# A nanobody against a dehydrogenase's NAD-binding domain

A glutamate stands out in this site, ending an otherwise hydrophobic strand just before a short loop, with a helical face nearby. The target is a glyceraldehyde 3-phosphate dehydrogenase NAD-binding domain-containing protein from Gammaproteobacteria, possibly just one domain of it. Every structure and outcome here is a model's prediction, not an experimental result.

Target: MAYRIAINGYGRIGQCVLRALVERAEPRLEVVAINELSGLDTIAYLTRYDTTHGGFPARVEVNGDHLVVDDRAIRVLSEPDPSRLPWRELGIDLVLECSGS

Starting nanobody: QVQLQESGGGSVQAGGSLTLSCAASGYTYGIDAMGWFRQAPGKENEGVAAIILIIDLTTYADSVKGRFTISRDNAKDTVYLRMNSLKPEDTAIYYCASSKKASFLIGSFDYWGQGTQVTVSS

Predicted complex (target, then binder):
């Protein structure tokens, strides 16, 4: 039932998008994937320490290849070739394009 | 071809308010994002606010957050920018733009209005 969202790119725009979706707390929308070349540890750091907005408004953990935000697991990918991204296999309904490429 | 028409620009004193409107018409099928961008004299075009229509997700430039609000009319392809607590540095030509991608990036916006002048005097 949830509308499954992926974020492509995790620079300033991608970080703002995740924060906005978490703050909205709409149960029918779910971020299930992030693609960022910098990798999972960088994404976790940037999510926890968004200096523009202070601390992140939710608990942020890493588990395997996932970022876990308030009990919701987000698969983290680091794929530079957009044609190789497994959006269909992940059941993505909407890709939010946040990279410059 | 999408046509975008801005309205509501003008002159106000600092601390004042304006609301911009942008109506999309023509071939509007498949618009996934709409947004407001601005260009001040001698400066690069910058994003102000944008919305991903299917999920009502909004973003704002840090310089306008808390003062500006983007919204839309669900029955029409129209977006609004309510601008409160205006400052002289908000003076710019404001452009409405739309995208067939769910994106906030300026380079993803393919269709642009003619722009409307907002002037904030001190």
């Amino acid at each position: 039932m949830a509308y499954r969202i992926a974020i492509n790119g995790y620079g300033r725009i991608g970080q703002c998008v995740l924060r906005a979706l978490v703050e909205r707390a709409e149960p029918r929308l779910e971020v299930v994937a992030i693609n960022e070349l910098s990798g999972l540890d960088t994404i976790a750091y940037l999510t926890r320490y968004d200096t523009t907005h202070g601390g992140f408004p939710a608990r942020v953990e890493v588990n395997g290849d996932h970022l876990v935000v308030d009990d919701r697991a987000i698969r983290v990918l680091s794929e530079p070739d957009p044609s190789r991204l497994p959006w269909r296999e992940l059941g993505i309904d909407l890709v939010l394009e946040c990279s410059g490429s | 071809q999408v046509q975008l028409q801005e309205s509501g620009g003008g002159s106000v004193q600092a601390g004042g308010s304006l609301t911009l409107s942008c109506a999309a018409s023509g071939y509007t099928y498949g618009i996934d994002a709409m947004g407001w961008f601005r260009q001040a004299p001698g400066k690069e075009n910058e994003g102000v606010a944008a919305i991903i229509l299917i999920i009502d997700l909004t973003t704002y430039a840090d310089s306008v957050k808390g003062r500006f609000t983007i919204s839309r009319d669900n029955a029409k392809d129209t977006v609004y920018l309510r601008m409160n607590s205006l400052k002289p540095e908000d003076t710019a030509i404001y452009y409405c733009a739309s995208s067939k991608k769910a994106s906030f990036l300026i380079g993803s916006f393919d269709y642009w209005g003619q722009g409307t002048q907002v002037t904030v005097s001190s």

Numbering runs sequentially along each chain, not by an antibody scheme. At the start, the binder's CDR2 loop lies against target A20, L21, L94 and L96, while its CDR3 meets target I13 and runs along that glutamate, E97. All swaps are in the binder, each round building on the best design so far.

## The helical face and the target's loop

I'm worried T59→V/L105→E/G107→R might wreck binding. Should I be?

Result: No, binding is predicted to improve, and all three swaps are kept. V59 packs against target C16 and V17, where threonine had no steady contact. E105 stays on target I13 and S99, trading C98 for G100, which R107 grazes. The binder's K65 gains a salt bridge to target E23, though it also nears the like-charged R19. No single swap can be credited.

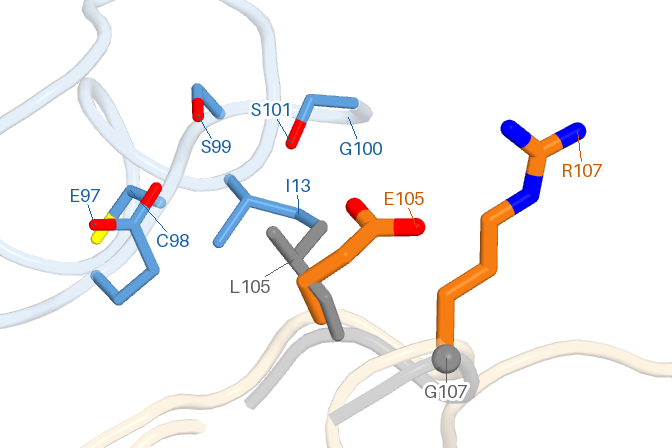
L105→E and G107→R beside target I13 and E97 to S101, with old side chains gray, new ones orange and target residues blue. These views use one predicted model apiece and draw its polar contacts as dashes; the discussion ignores those that don't recur across predictions.

Is I54→S/F104→P/S108→F predicted to bind more strongly or more weakly than the best design so far?

Result: Far more weakly. I54 rested on target L94 and F104 on the target's helix at I13, while S108 had no steady partner. The variant cannot be placed reliably, so contacts offer no explanation.

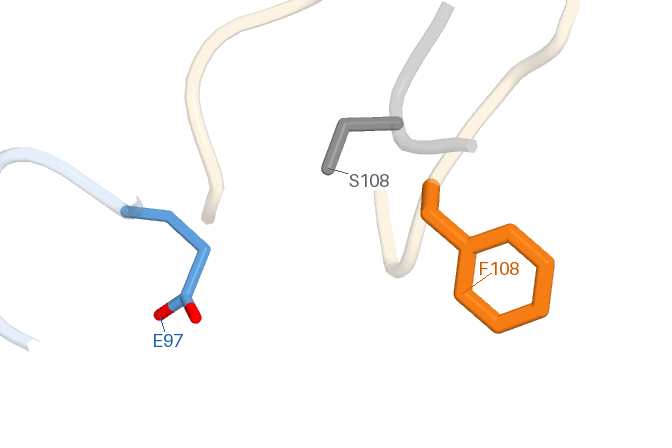
S108→F near target E97, overlaid on the earlier pose.

Claim: A33→S/T58→I/S108→F and the best design so far bind about equally. True or false?

Result: False; the variant is predicted to bind better and goes forward. Position 33 still has no steady contact, and 58 still only brushes target A20. F108 now packs against target E97, as does the binder's K101, and R107 gains hydrogen bonds to target S99. The ring may help organize CDR3, though its contribution is not isolated.

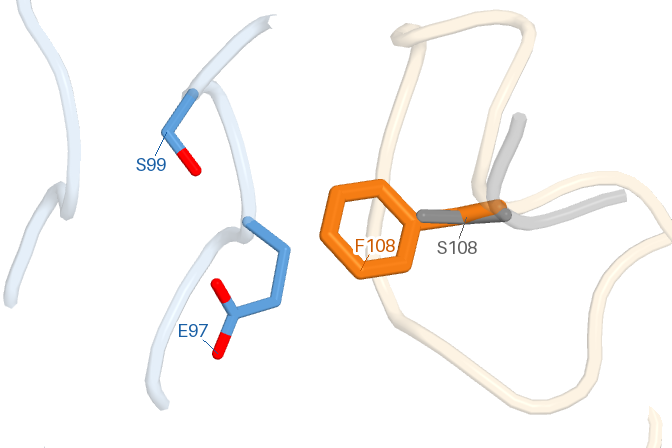
S108→F beside target E97 and S99.

Could F104→P wreck binding?

Result: No, predicted binding stays about level, and the swap is not adopted. Proline keeps phenylalanine's contact with target I13 and adds V17, while the binder's K101 leaves target E97. A compact nonpolar ring apparently serves here too.

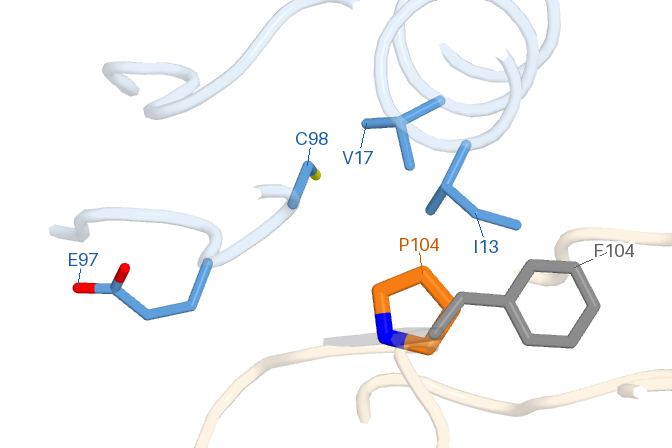
F104→P among target I13, V17, E97 and C98.

Does I58→T/V59→T/F104→Y make a stronger or weaker binder?

Result: A much weaker one, by prediction. The threonines lose hold of target A20, C16 and V17, although Y104 stays on target I13. The pose shifts: binder I52 leaves target L96, and I54 displaces I55 on target Y3 and L29. Each swap adds a hydroxyl, which plausibly suits this greasy surface poorly.

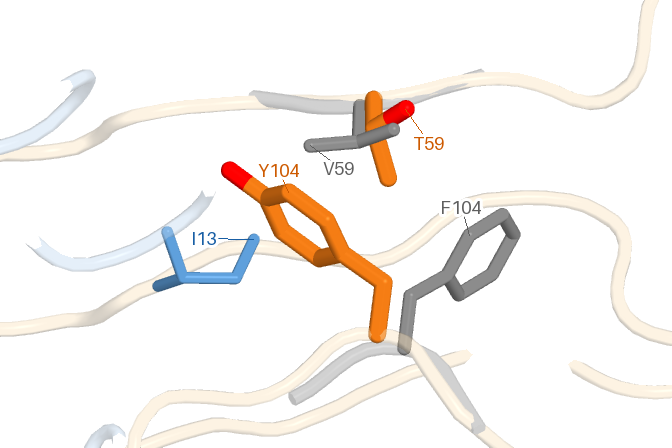
V59→T and F104→Y with target I13, the old binder overlaid on the new pose.

Claim: F104→V/E105→F/R107→E leaves binding about where it is. True or false?

Result: False; predicted binding is far worse, with no dependable pose. The original residues covered target I13 and C98 to S101. Glutamate cannot donate the hydrogen bonds arginine offered that loop, a possible cause, but the three swaps cannot be separated.

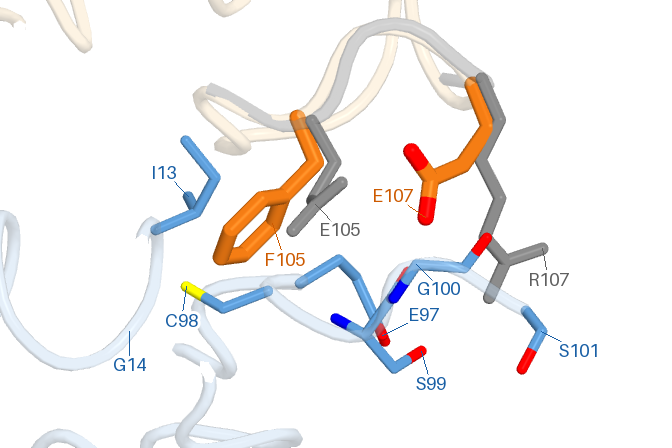
E105→F and R107→E near target I13 and E97 to S101, overlaid on the earlier pose.

## The strand and the loop that follows it

Should I worry that I54→S alone will spoil binding?

Result: No, it is expected to enhance binding, and it is kept. Isoleucine packed on target L94, which serine hardly reaches, so contacts do not explain the gain. Each swap from the second round has now appeared in a design that holds up, suggesting that their combination or background was the trouble.

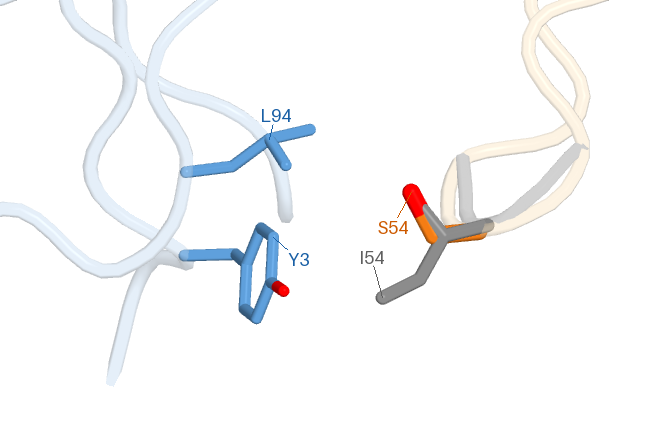
I54→S near target Y3 and L94.

Is the E105→K variant a stronger or weaker binder than the best design so far?

Result: Far weaker in the prediction, and without a trustworthy pose. Glutamate lay against target I13 and C98 to G100. A longer, positive side chain may fit poorly there, especially close to the binder's own R107.

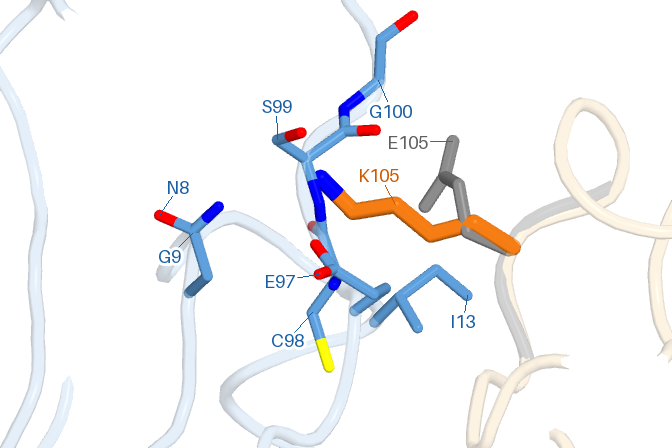
E105→K near target N8, G9, I13 and E97 to G100, overlaid on the earlier pose.

Claim: E105→Q binds about as well as the best design so far. True or false?

Result: True, as modelled, and E105 stays. Glutamine makes the same packing contacts and adds a hydrogen bond to the backbone of target C98. The negative charge therefore seems dispensable when shape and polarity are preserved.

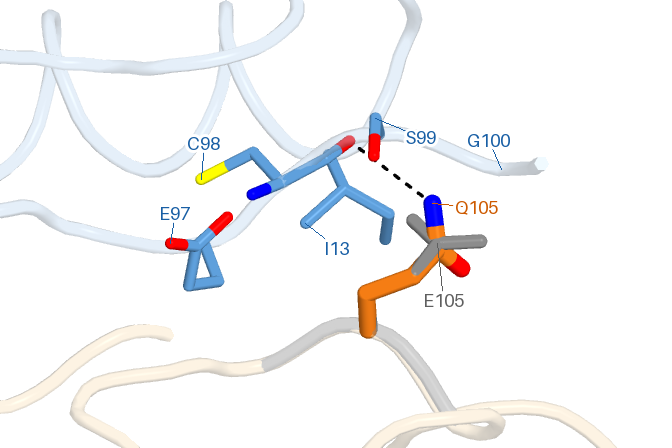
E105→Q beside target I13 and E97 to G100.

I fear I55→V/I58→T/F108→G might ruin binding. Am I right to?

Result: Yes, binding is predicted to worsen sharply. V55 retains the contacts with target Y3, R24, L29 and L94, and T58 still skims target A20. Glycine, however, gives up the ring's packing on target E97. Binder K101 and S103 stop packing there too, and R107 loses a hydrogen bond to target S99. This points toward position 108 without proving it.

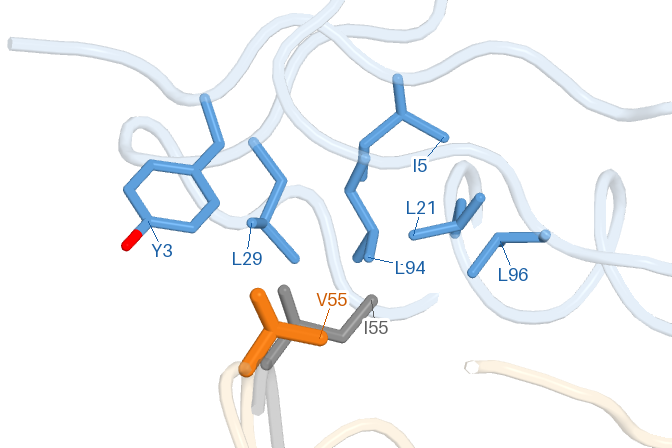
I55→V among target Y3, I5, L21, L29, L94 and L96.

Does restoring leucine with E105→L strengthen or weaken binding?

Result: It greatly weakens predicted binding. Leucine still covers target I13, C98 and S99 but misses G100, and the binder's R107 loses its bond to the side chain of target S99. With glutamine tolerated and lysine not, this position seems to prefer a polar tip without positive charge, plausibly to suit the loop's backbone.

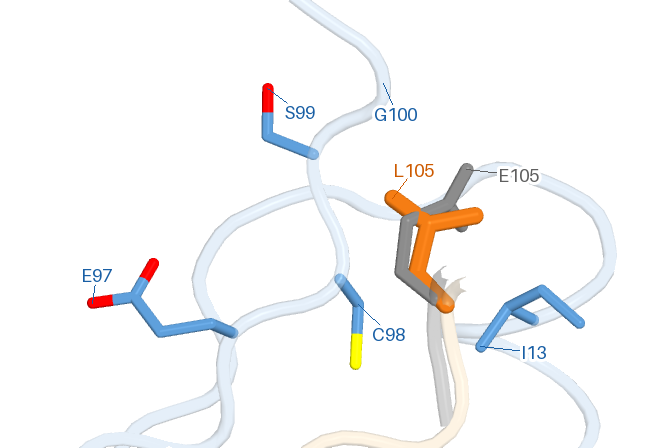
E105→L beside target I13 and E97 to G100.

## The helix under CDR2 and the contacts of CDR3

Claim: D56→E makes little difference to binding. True or false?

Result: True; the two are predicted to be on par, and D56 remains. Either residue hydrogen-bonds to target R24 through the backbone, which probably explains why the extra length matters little.

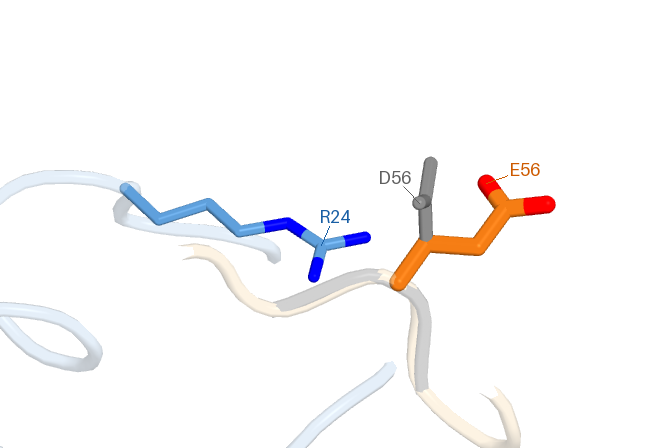
D56→E beside target R24.

Is there reason to fear L57→W/F104→M/F108→W?

Result: Yes, computed binding falls steeply and no credible pose emerges. L57 sat against target A20 and L21, F104 against target I13 and F108 against target E97. Tryptophan may be too bulky at 57 or 108, but nothing singles out a culprit.

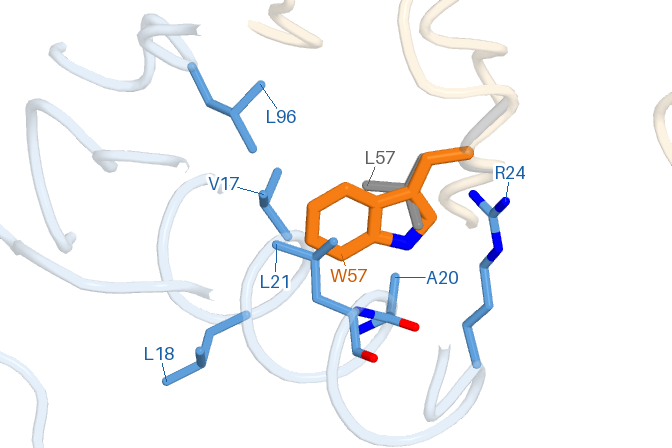
L57→W near target V17, A20, L21, R24 and L96, overlaid on the earlier pose.

Is S54→G/K101→R/E105→H stronger or weaker than the best design so far?

Result: Weaker, the model predicts, even though R101 forms a salt bridge with target E97 where lysine only packed. H105 keeps glutamate's contacts, and G54 loses a faint touch on target L94. Binder A102 leaves target L96, and R107 exchanges a hydrogen bond to target S99 for packing. The new charge pair apparently cannot offset the other changes.

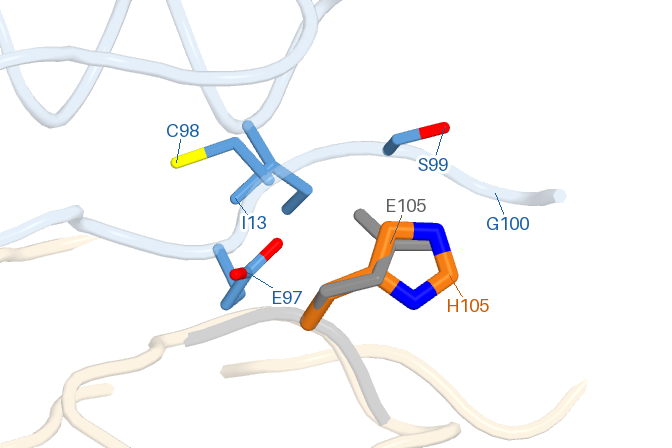
E105→H beside target I13 and E97 to G100.

Claim: V59→W/S103→H/F108→R matches the best design so far. True or false?

Result: False; it is predicted to bind far worse, and its placement is uncertain. V59 fitted against target C16 and V17, S103 hydrogen-bonded to the backbone of target E97, and F108 packed on that same residue. Larger side chains at 59 and 103 could crowd these close contacts.

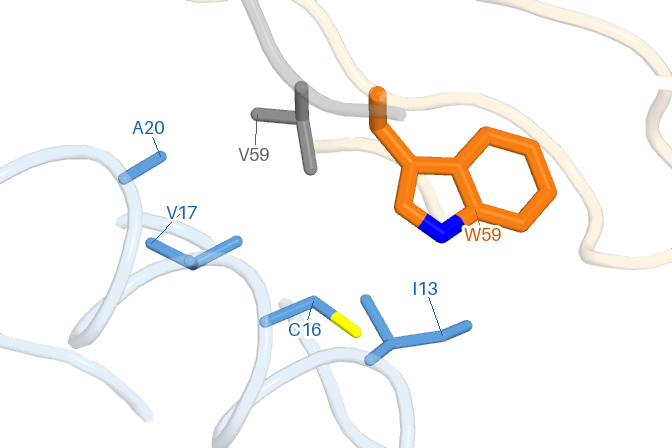
V59→W near target I13, C16, V17 and A20.

## Both edges of the site

Might R107→H wreck binding?

Result: No, it seems to leave predicted binding alone, and R107 is retained. Histidine still packs on target G100 and S101 and bonds to the S99 backbone. The hydrogen bonds to the target's G100 backbone and S99 side chain disappear, as does binder E105's packing on G100. Those losses alone, then, probably do not explain the earlier setbacks.

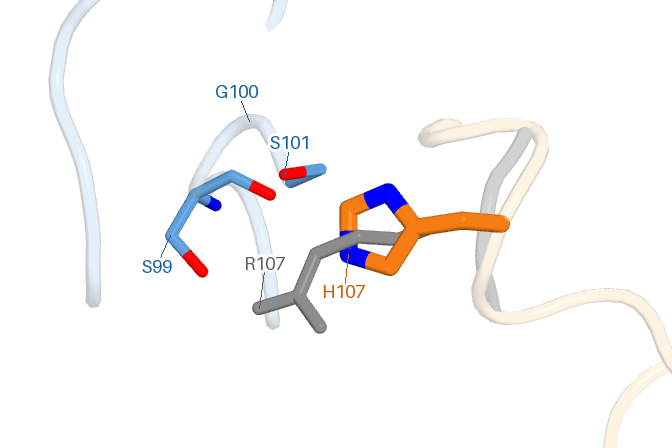
R107→H beside target S99, G100 and S101.

Does L57→I/A102→G/R107→L bind more or less tightly?

Result: Less tightly, by prediction. I57 keeps target L21 but trades A20 for R24 and L29. G102 preserves the backbone bond to target E97 yet lacks the methyl that touched L94 and L96. L107 only skirts the target's loop, with no hydrogen bonds. Binder I55 gains target L96 but loses its bond to R24. Any of these losses could contribute.

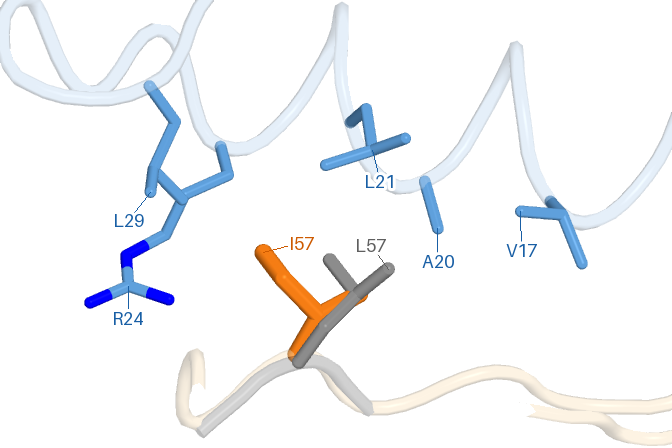
L57→I among target V17, A20, L21, R24 and L29.

Claim: D32→Q/I58→A/F108→S binds about as well as the best design so far. True or false?

Result: False; predicted binding is much worse. Positions 32 and 58 keep their light contacts with target L94 and A20. S108 loses target E97, and so does the binder's K101, echoing the glycine variant. Binder V59 also leaves target C16 and D62 loses a salt bridge to target R19, though F104 gains target V17. Both variants that shrink 108 also change 58, so blame remains unresolved.

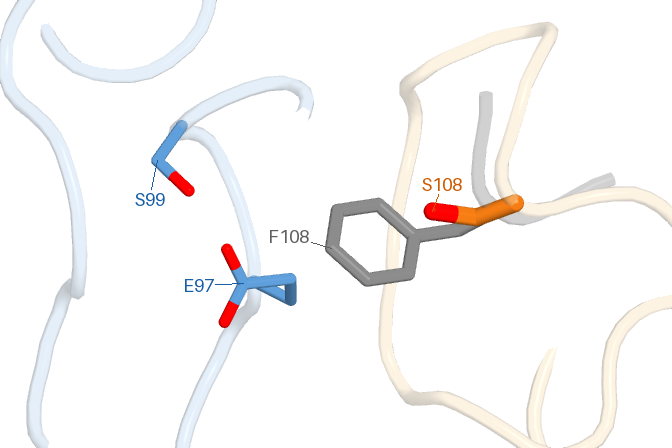
F108→S near target E97 and S99.

I'm uneasy that L57→V/V59→M/F108→Y might damage binding. Should I be?

Result: Yes, a large drop is predicted. V57 holds target L21 but loses A20, M59 extends to target I13, and Y108 stays on target E97. Binder F104 gains target V17, but I52 leaves target L96, and the salt bridges from binder D62 and K65 to target R19 and E23 break. The reshaped side chains may seat the binder differently on the helix.

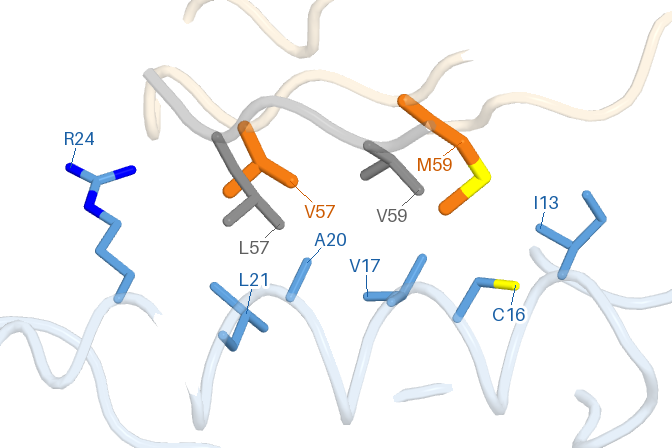
V59→M and L57→V among target I13, C16, V17, A20, L21 and R24.

## What this target asks of a binder

The best design overall carries A33→S/I54→S/T58→I/T59→V/L105→E/G107→R/S108→F. It has a confidently modelled interface and is predicted to bind far better than the start.

Final nanobody: QVQLQESGGGSVQAGGSLTLSCAASGYTYGIDSMGWFRQAPGKENEGVAAIILSIDLIVYADSVKGRFTISRDNAKDTVYLRMNSLKPEDTAIYYCASSKKASFEIRFFDYWGQGTQVTVSS

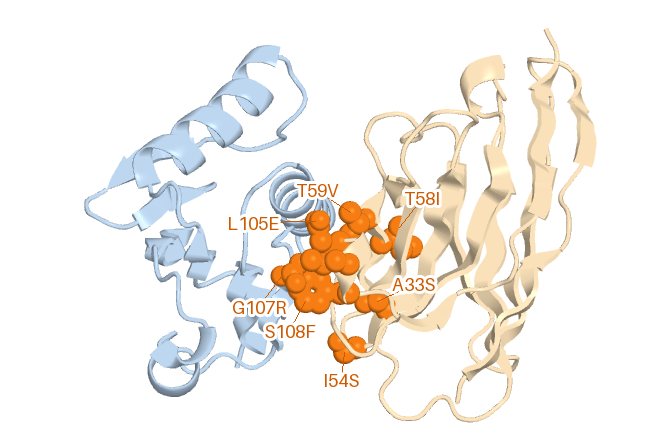
The final complex, target pale blue and binder pale orange, with side chains that differ from the start as orange spheres.

The predictions favor medium-sized hydrophobic side chains in and around CDR2: I52 on target L96, I55 on target Y3, L29 and L94, L57 on target A20 and L21, and V59 on target C16 and V17. Serine beats isoleucine at 54, and either acid serves at 56. Framework D62 and K65 pair with target R19 and E23.

In CDR3, they favor small residues at 102 and 103 that hydrogen-bond to the backbone of target E97, phenylalanine or proline at 104 against target I13, and phenylalanine at 108 against target E97. The target's loop suits glutamate or glutamine at 105 and a hydrogen-bond donor, arginine or histidine, at 107.

The clearest things to avoid are lysine and leucine at 105, each predicted to be very costly by itself. Tryptophan at 57 or 59, threonine at 59, and replacing F108 or I58 also look risky, though that evidence comes only from combined swaps.